Side-chain substitutions in a minibinder designed against flavodoxin

The starting design was a helical minibinder of 68 residues, modelled with its first two helices lying against a flavodoxin from a Gammaproteobacteria bacterium.

Target sequence: MKRLVMIYHSQSGRTEDIANSIIRGIGSEDLGIDFESCRALEAGCEQILRADGVIFGTPANFGYMSGILKDFFDRCFYGLEGKVDAMPYSIFVGASTDGVGAIESVRKICSGLRLKEVQEPLIIMRHVKEKEHKLCRDFGLAMAMGLETGIF

Starting binder sequence: EEEEEEEEAIERLARLAVRYYIRNGDIELLIAIAKIIVFTFGREFGEDDAEFIDEDFIEEIEEVLEEQ

Predicted structure:
């Protein structure tokens, strides 16, 4: 059974709404995926070490990931280094004006961990309405399908 | 071998995607999955190889649909 973990932070609730819609997408098919969602403040190395794939989520704060997600990486980088090569990952961002900097900041750390990015990052820059919920559900379901089938 | 494992993975993915499409009538997930294939294999093996694998995925979709 493949394990998929989501590690994310949300301040204003927009990133939380995105996360919830992704989770609904992951669960919209009975794929036999063991899924866990964990807030970055509460997450440790073990969440990723026991996973087969990971989704990182953050608001875009001043062109970077949130400080709370960075804190997760600061606490866990050396515990993960050399142990998670080629693990598939993907990124979602809740942004007001620009999410590219946040994406690049996460990518830089994930590249250092030799994780494999398997989806274009999901950026939601507006209210999470029906169209955004659909994008989020598709993002989550596609990640889960890819993981279960072993295409990654 | 890796080639056989990839073919099996593509077939499984096509079957799941078609099942979802038939149930929901929504082609957007099929497109998202095709993009995953291009994104994943284009970064690992180059864009030409990714397009070849994407064509294999489309062919499997067509095969599964014809079995309906």
């Amino acid at each position: 059974m493949k394990r998929l973990v989501m590690i994310y932070h949300s301040q204003s609730g927009r990133t939380e709404d995105i996360a919830n819609s992704i989770i609904r997408g992951i669960g919209s098919e009975d794929l036999g995926i063991d899924f866990e969602s964990c807030r970055a403040l509460e997450a440790g190395c073990e969440q990723i070490l026991r996973a087969d794939g990971v989704i990182f989520g953050t608001p875009a704060n001043f062109g970077y990931m949130s400080g709370i997600l960075k804190d997760f990486f600061d606490r866990c980088f050396y515990g993960l280094e050399g142990k998670v090569d080629a693990m598939p990952y993907s990124i979602f961002v809740g942004a007001s004006t620009d999410g590219v900097g946040a994406i690049e900041s996460v990518r830089k750390i994930c590249s250092g961990l030799r994780l494999k990015e398997v989806q274009e990052p999901l950026i939601i820059m507006r209210h999470v309405k029906e169209k955004e919920h659909k994008l989020c559900r598709d993002f989550g379901l596609a990640m889960a399908m890819g993981l279960e089938t072993g295409i990654f | 071998e890796e080639e056989e494992e990839e073919e099996e993975a593509i077939e499984r993915l096509a079957r799941l995607a078609v099942r979802y499409y038939i149930r929901n009538g929504d082609i957007e997930l099929l497109i998202a999955i095709a993009k995953i294939i291009v994104f994943t294999f284009g970064r690992e093996f180059g864009e030409d190889d990714a397009e070849f694998i994407d064509e294999d995925f489309i062919e499997e979709i067509e095969e599964v649909l014809e079995e309906q």

All structures and outcomes were computed rather than measured, with each effect resting on how a predicted interface was rated.

In the binder's first helix, Ala9, Leu13, Leu16 and Tyr20 covered a largely hydrophobic target surface formed by Leu31, Leu141, Met145, Thr149 and Ile151. The second helix set Leu29 and Ile36 against the target's C-terminal helix, then ran beside the target loop from Lys116 to Glu120. Salt bridges reached target Glu29, Lys116, Glu117 and Lys134. Each trial altered the parent sequence, meaning the best binder design up to that point, and was judged against it.

In the first trial, R23M, predicted binding went down. Binder Arg23 had formed a salt bridge with target Glu29, whereas the methionine could not be placed reliably. Loss of the charge pair was the likely cost, and arginine was kept.

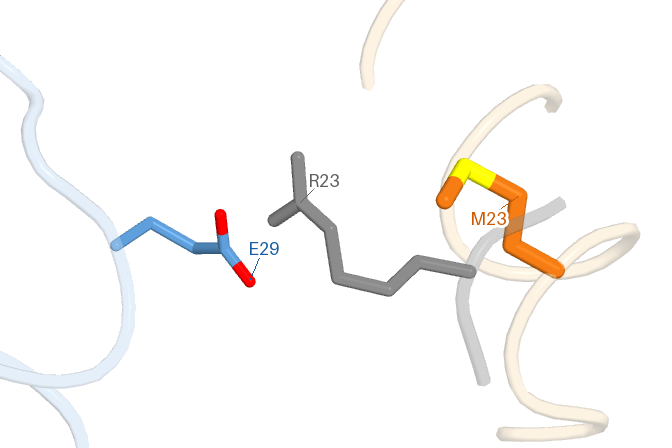
R23M beside target Glu29, with the old side chain in gray, the new one in orange and target residues in blue. These views use one predicted model apiece and draw its polar contacts as dashes; a bond that most other predictions lack is treated as absent in the text.

Carrying I36M, the design was predicted to be a much stronger binder than the parent sequence. Binder Met36 met the same target residues as the isoleucine, namely Gln119, Ala142 and Phe152. Nearby, binder Ile33 gained contact with target Ala142, and binder Thr40 with target Val118. The flexible, unbranched methionine may have fitted this site better and let the second helix settle against the target. I36M entered the parent sequence.

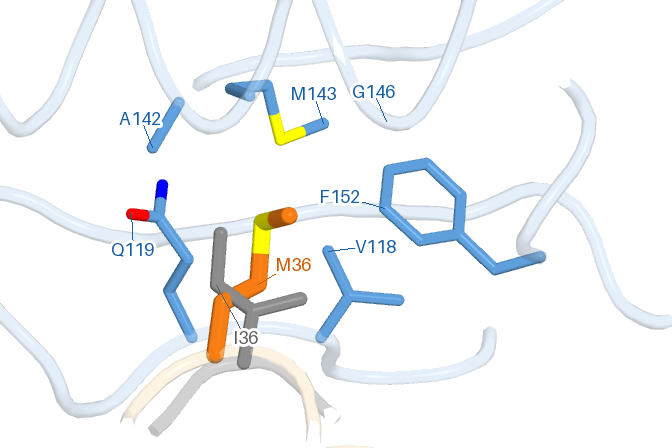
I36M among target Val118, Gln119, Ala142 and Phe152.

Following D26Q, the binder was expected to hold the target far less tightly. Asp26, in the loop between the binder's first two helices, had made a salt bridge with target Lys134 while lying near the like charge of target Asp138. Glutamine offered the lysine only a hydrogen bond. Although the repulsion was relieved, both here and at binder Glu28, the ion pair appeared to be worth more, and Asp26 stayed.

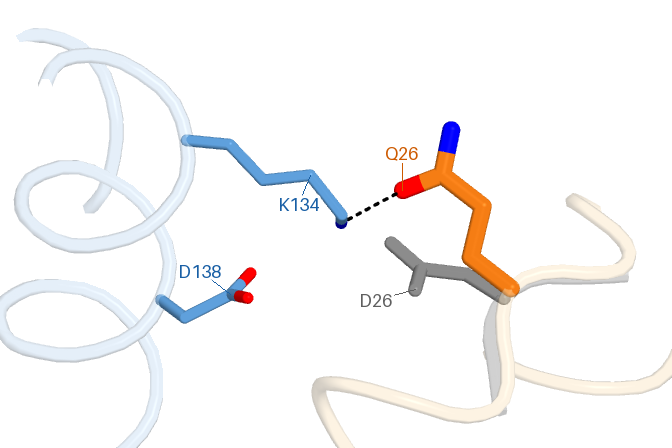
D26Q with target Lys134 and Asp138.

Y20H, in the first helix, favored binding in the prediction. Binder Tyr20 had rested against target Glu29, Leu141 and Met145. Histidine preserved these contacts and added a hydrogen bond to Glu29, while binder Leu16 came into contact with target Thr149. A smaller ring with nitrogen donors plausibly suited this border between hydrophobic and acidic surface. The substitution was carried forward.

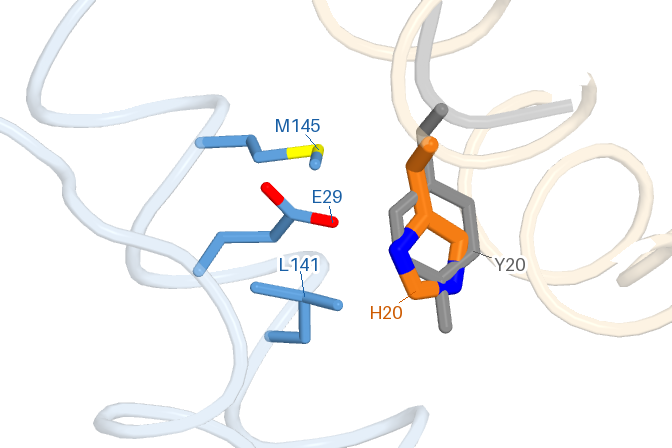
Y20H with target Glu29, Leu141 and Met145.

When L16M was assessed, the modelled binder underperformed the parent sequence. Methionine reached target Leu31, Met145 and Thr149 just as leucine had, but contact was lost between binder His20 and target Leu141, and between binder Thr40 and target Val118. The longer side chain may have shifted the binder's seating, though its own contacts did not explain the decline. It was not adopted.

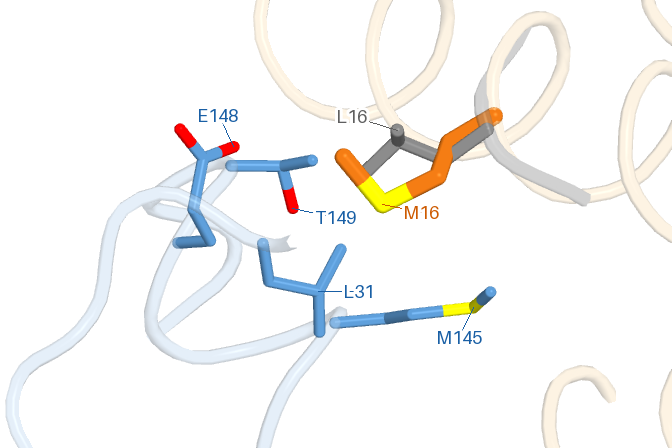
L16M with target Leu31, Met145, Glu148 and Thr149.

The computed effect of L16I was to leave binding about as it was. Isoleucine stayed against target Met145 and Thr149 but no longer reached target Leu31, which suggested that this contact was dispensable. The parent sequence retained leucine.

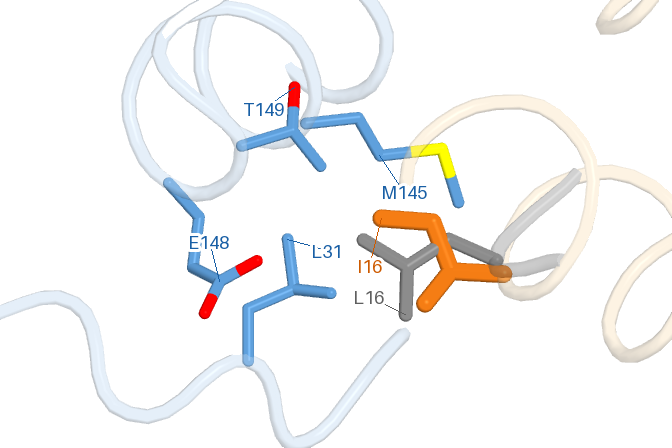
L16I with target Leu31, Met145, Glu148 and Thr149.

With E28D, predicted binding held steady. Binder Glu28, near the start of the second helix, had lain against target Lys134 and formed a salt bridge with it. The shorter aspartate lost both interactions and remained near the negative charge of target Asp138. Binder Asp26 may have been a sufficient partner for the lysine. The substitution was not taken up.

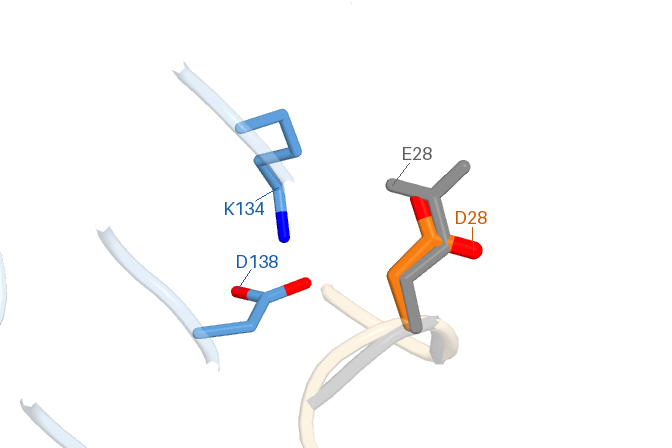
E28D with target Lys134 and Asp138.

The design carrying I33M was predicted to be a weaker binder than the parent sequence. In the second helix, binder Ile33 had touched target Ala142, and methionine extended to target Met145 as well. The contacts gave no evident reason for the loss, but they showed that a longer reach need not help. Isoleucine remained.

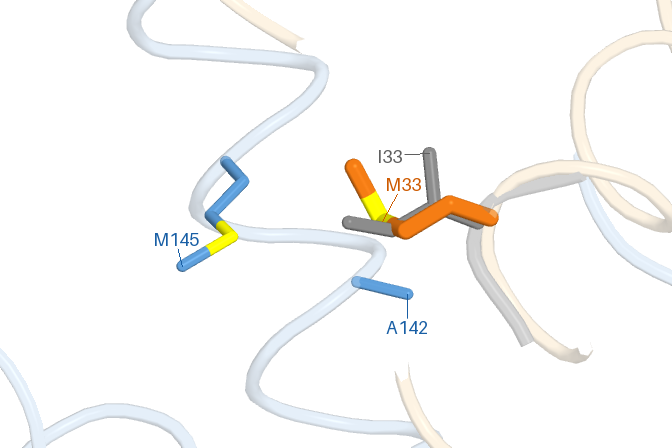
I33M with target Ala142 and Met145.

After A32G/F39Q, the binder was expected to bind much less tightly. Binder Ala32 had only grazed target Asp138 and Ala142, and glycine made no lasting contact. Binder Phe39 had spread across target Glu117, Val118, Gln119 and Glu120; glutamine lay against the middle pair and hydrogen-bonded to the backbone of the glutamates. Binder Thr40 also exchanged its hold on target Val118 for a backbone hydrogen bond with target Lys116. Either loss of the aromatic surface or glycine's poor helix propensity could have been responsible, and the pair was discarded.

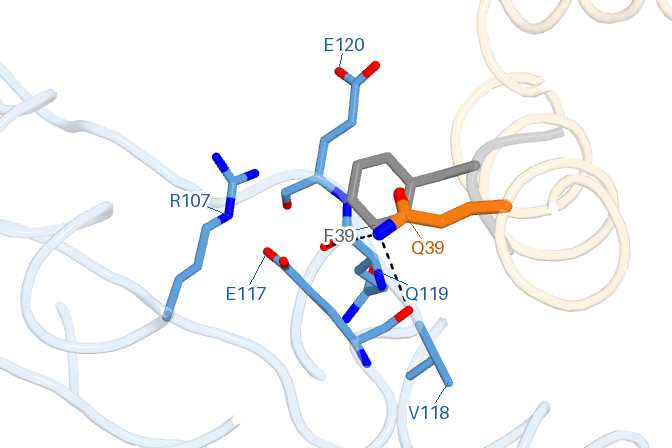
F39Q with target Arg107 and the loop from Glu117 to Glu120.

L29A/F39I, both in the second helix, disfavored binding in the model. Binder Leu29 had been seated among target Asp138, Leu141, Ala142 and Met145, a helical surface that alanine scarcely reached. Isoleucine at position 39 lost the ring's contact with target Glu117. Binder Met36 and Arg43 gained contacts with target Gly146 and Glu117, respectively, while binder Thr40 lost its packing against target Val118. Both substitutions removed nonpolar bulk, so the cost could not be assigned to either alone. Neither was kept.

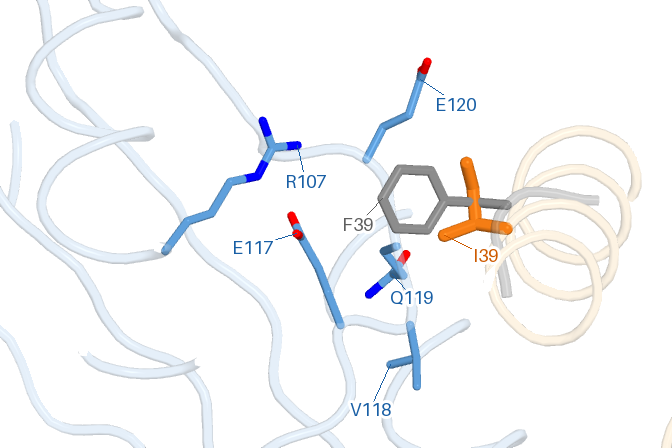
F39I with target Arg107 and the loop from Glu117 to Glu120.

On assessment of L13Y, the binder fell far short of the parent sequence in predicted binding. Leu13, in the binder's first helix, had nestled among target Met145, Thr149 and Ile151, whereas tyrosine had no well-defined position. Its rigid ring and polar hydroxyl were probably ill suited to so close a nonpolar site, and leucine was retained.

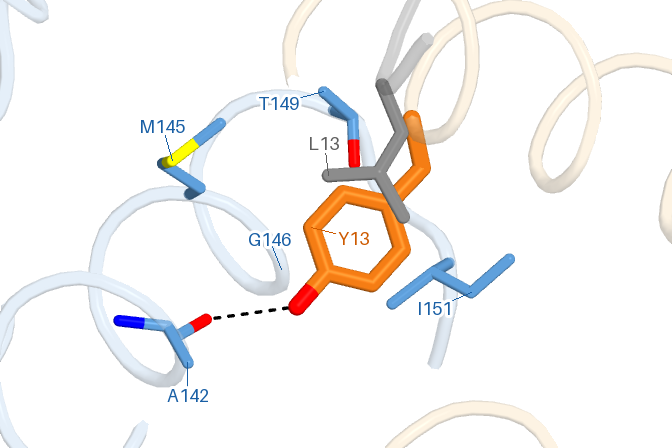
L13Y with target Ala142, Met145, Gly146, Thr149 and Ile151.

The predicted effect of T40F/E44H was to strengthen binding. Binder Thr40 had touched target Val118 and hydrogen-bonded to its backbone. Phenylalanine gave up that bond but spanned target Lys116, Val118 and Phe152. Binder Glu44 had by then only brushed target Lys116, whereas histidine lay against it and hydrogen-bonded to the backbone of target Glu117. Fuller coverage of the loop seemed to outweigh a lost contact between binder His20 and target Leu141, although this trial did not separate the substitutions. Both joined the parent sequence.

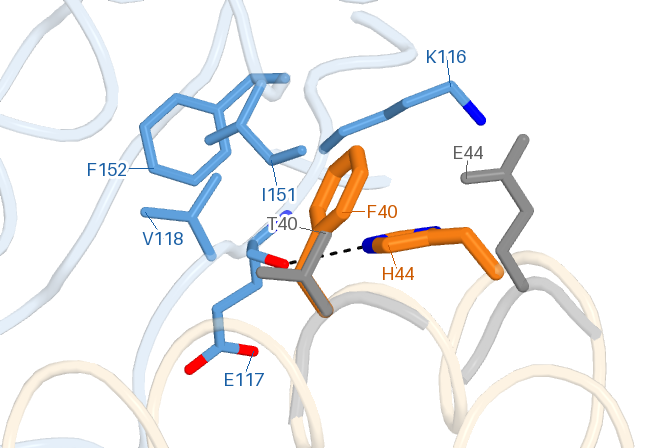
T40F/E44H with target Lys116, Glu117, Val118, Ile151 and Phe152.

With I53V, computed binding stayed essentially level. Position 53 lay in the binder's third helix, where neither side chain made sustained contact with the target. Removing a methyl group there appeared to matter little, and the parent sequence was unchanged.

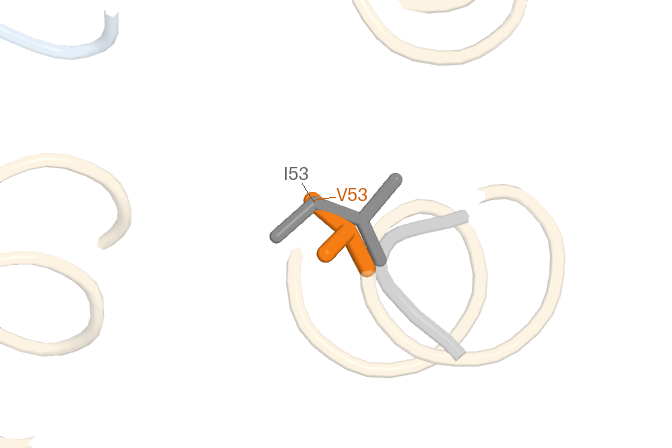
I53V, with no target residue near enough to be drawn.

Bearing F39V, the design was predicted to be a far weaker binder than the parent sequence. Valine still touched target Val118, Gln119 and Glu120 but missed Glu117. Binder Arg43 gained packing against that glutamate and a salt bridge to target Glu120 without making up the difference. This single substitution isolated the value of binder Phe39, whose broad ring probably covered the loop better than valine, isoleucine or glutamine could. Phenylalanine was kept.

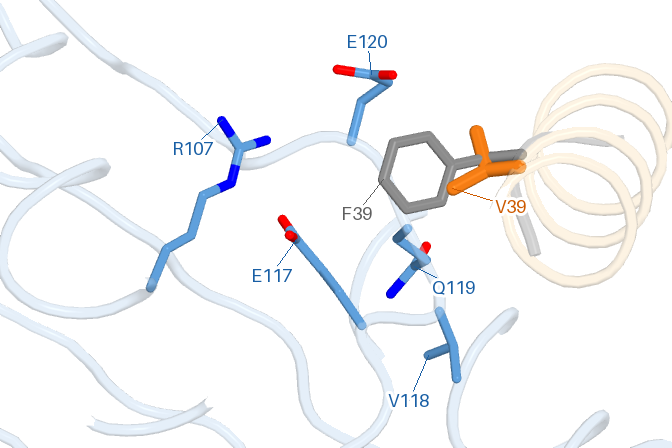
F39V with target Arg107 and the loop from Glu117 to Glu120.

Following F41Y/E47K, the binder was expected to bind about as tightly as the parent sequence. Binder Phe41 had leaned on target Ile151, which tyrosine only skimmed, and binder His20 gained contact with target Met145. Position 47, in the third helix, had no persistent target partner with either charge. Both sites seemed tolerant, although opposing effects could have cancelled. The pair was not carried forward.

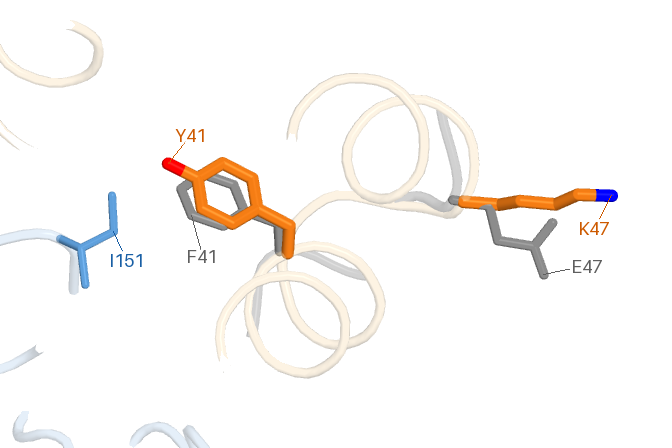
F41Y/E47K with target Ile151.

F40V, in the second helix, strongly disfavored predicted binding. Valine maintained contact with target Val118 and Phe152 but lost target Lys116, while binder Arg43 gained packing against target Glu117. Hydrophobic character alone thus seemed insufficient, and the ring's ability to reach the lysine as well was the likely advantage. Binder Phe40 stayed.

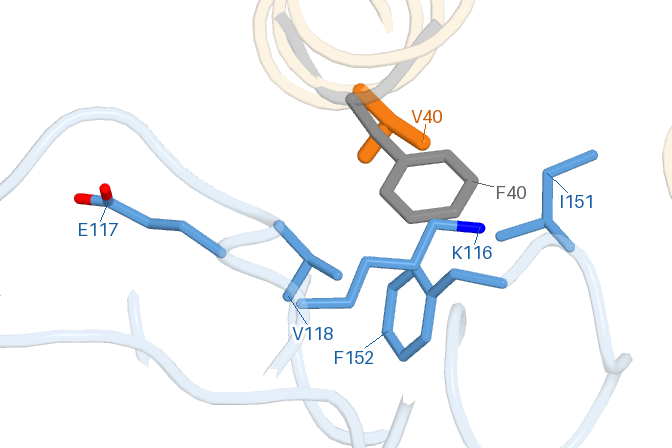
F40V with target Lys116, Glu117, Val118, Ile151 and Phe152.

When A32V was assessed, the modelled binder performed much like the parent sequence. Valine made fuller contact with target Asp138 than alanine had, while binder Glu28 lost its packing against target Lys134. Extra nonpolar surface beside a carboxylate presumably offered little, and alanine was retained.

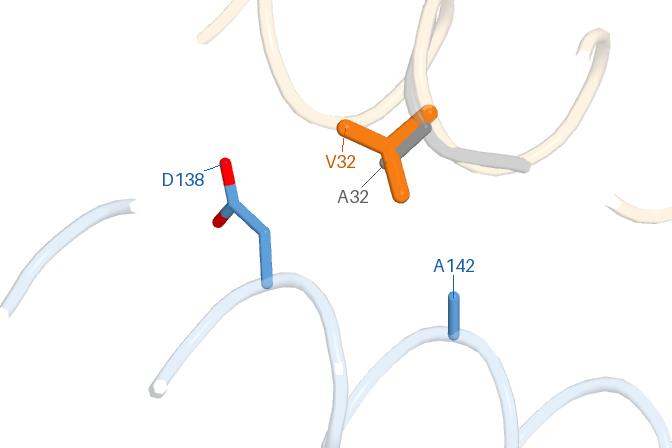
A32V with target Asp138 and Ala142.

The computed effect of R43D was to weaken binding greatly. Binder Arg43, toward the end of the second helix, had formed a salt bridge with target Glu117 despite the nearby positive charge of target Arg107. Aspartate hardly reached Glu117 and made no bridge to Arg107. Replacing an ion pair with neighboring negative charges was the probable cause, and the substitution was dropped.

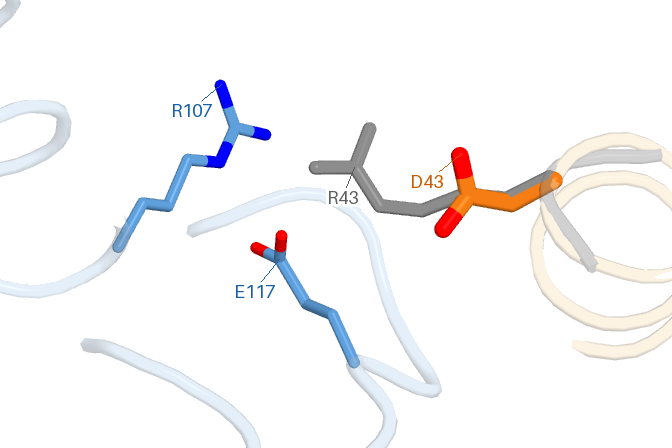
R43D with target Arg107 and Glu117.

With M36I, which restored the starting residue, predicted binding went down. Both side chains again contacted target Gln119, Ala142 and Phe152, and binder His20 recovered its contact with target Leu141. The contacts alone did not explain the decline, but it agreed with the earlier exchange in suggesting that side-chain shape mattered here. Methionine was kept.

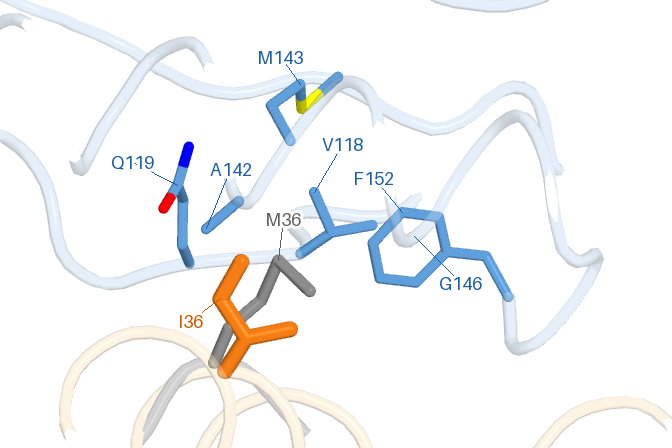
M36I among target Val118, Gln119, Ala142 and Phe152.

The best design overall carried Y20H/I36M/T40F/E44H. It was predicted to bind far better than the starting design, and its interface was modelled with confidence.

Final binder sequence: EEEEEEEEAIERLARLAVRHYIRNGDIELLIAIAKMIVFFFGRHFGEDDAEFIDEDFIEEIEEVLEEQ

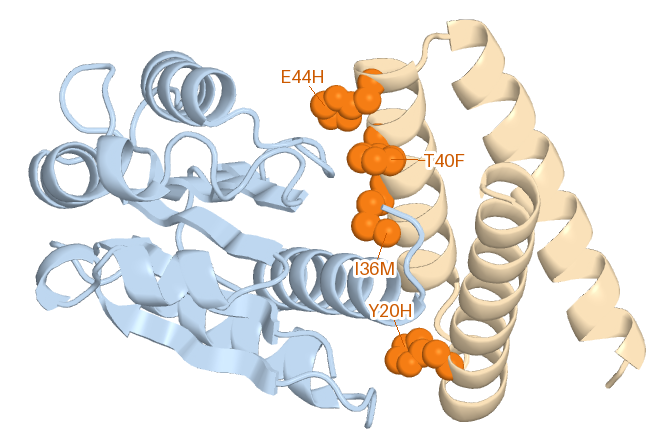
The final complex, with the target in pale blue, the binder in pale orange and the side chains of Y20H/I36M/T40F/E44H as orange spheres.

Taken together, the predictions favored a binder that laid well-fitted aliphatic side chains along the target's C-terminal helix and tail, and aromatic rings over its Lys116 to Glu120 loop. The aliphatic group comprised binder Leu13, leucine or isoleucine at position 16, Ile33 and the flexible Met36, together with Leu29, which was altered only as part of a pair. The rings were binder Phe39 and Phe40, accompanied by His44, whose separate contribution remained unknown. Around this core, the preferred polar partners were binder His20 and Arg23 for target Glu29, binder Asp26 for target Lys134, and binder Arg43 for target Glu117.

The predictions disfavored removing or reversing the charges at binder positions 23, 26 and 43, replacing either ring at 39 or 40 with a smaller side chain, introducing tyrosine at 13, or placing methionine at 16 or 33. The substitutions tried at binder positions 28, 32, 41, 47 and 53 made little predicted difference, which marked these as the likeliest places to tolerate variation.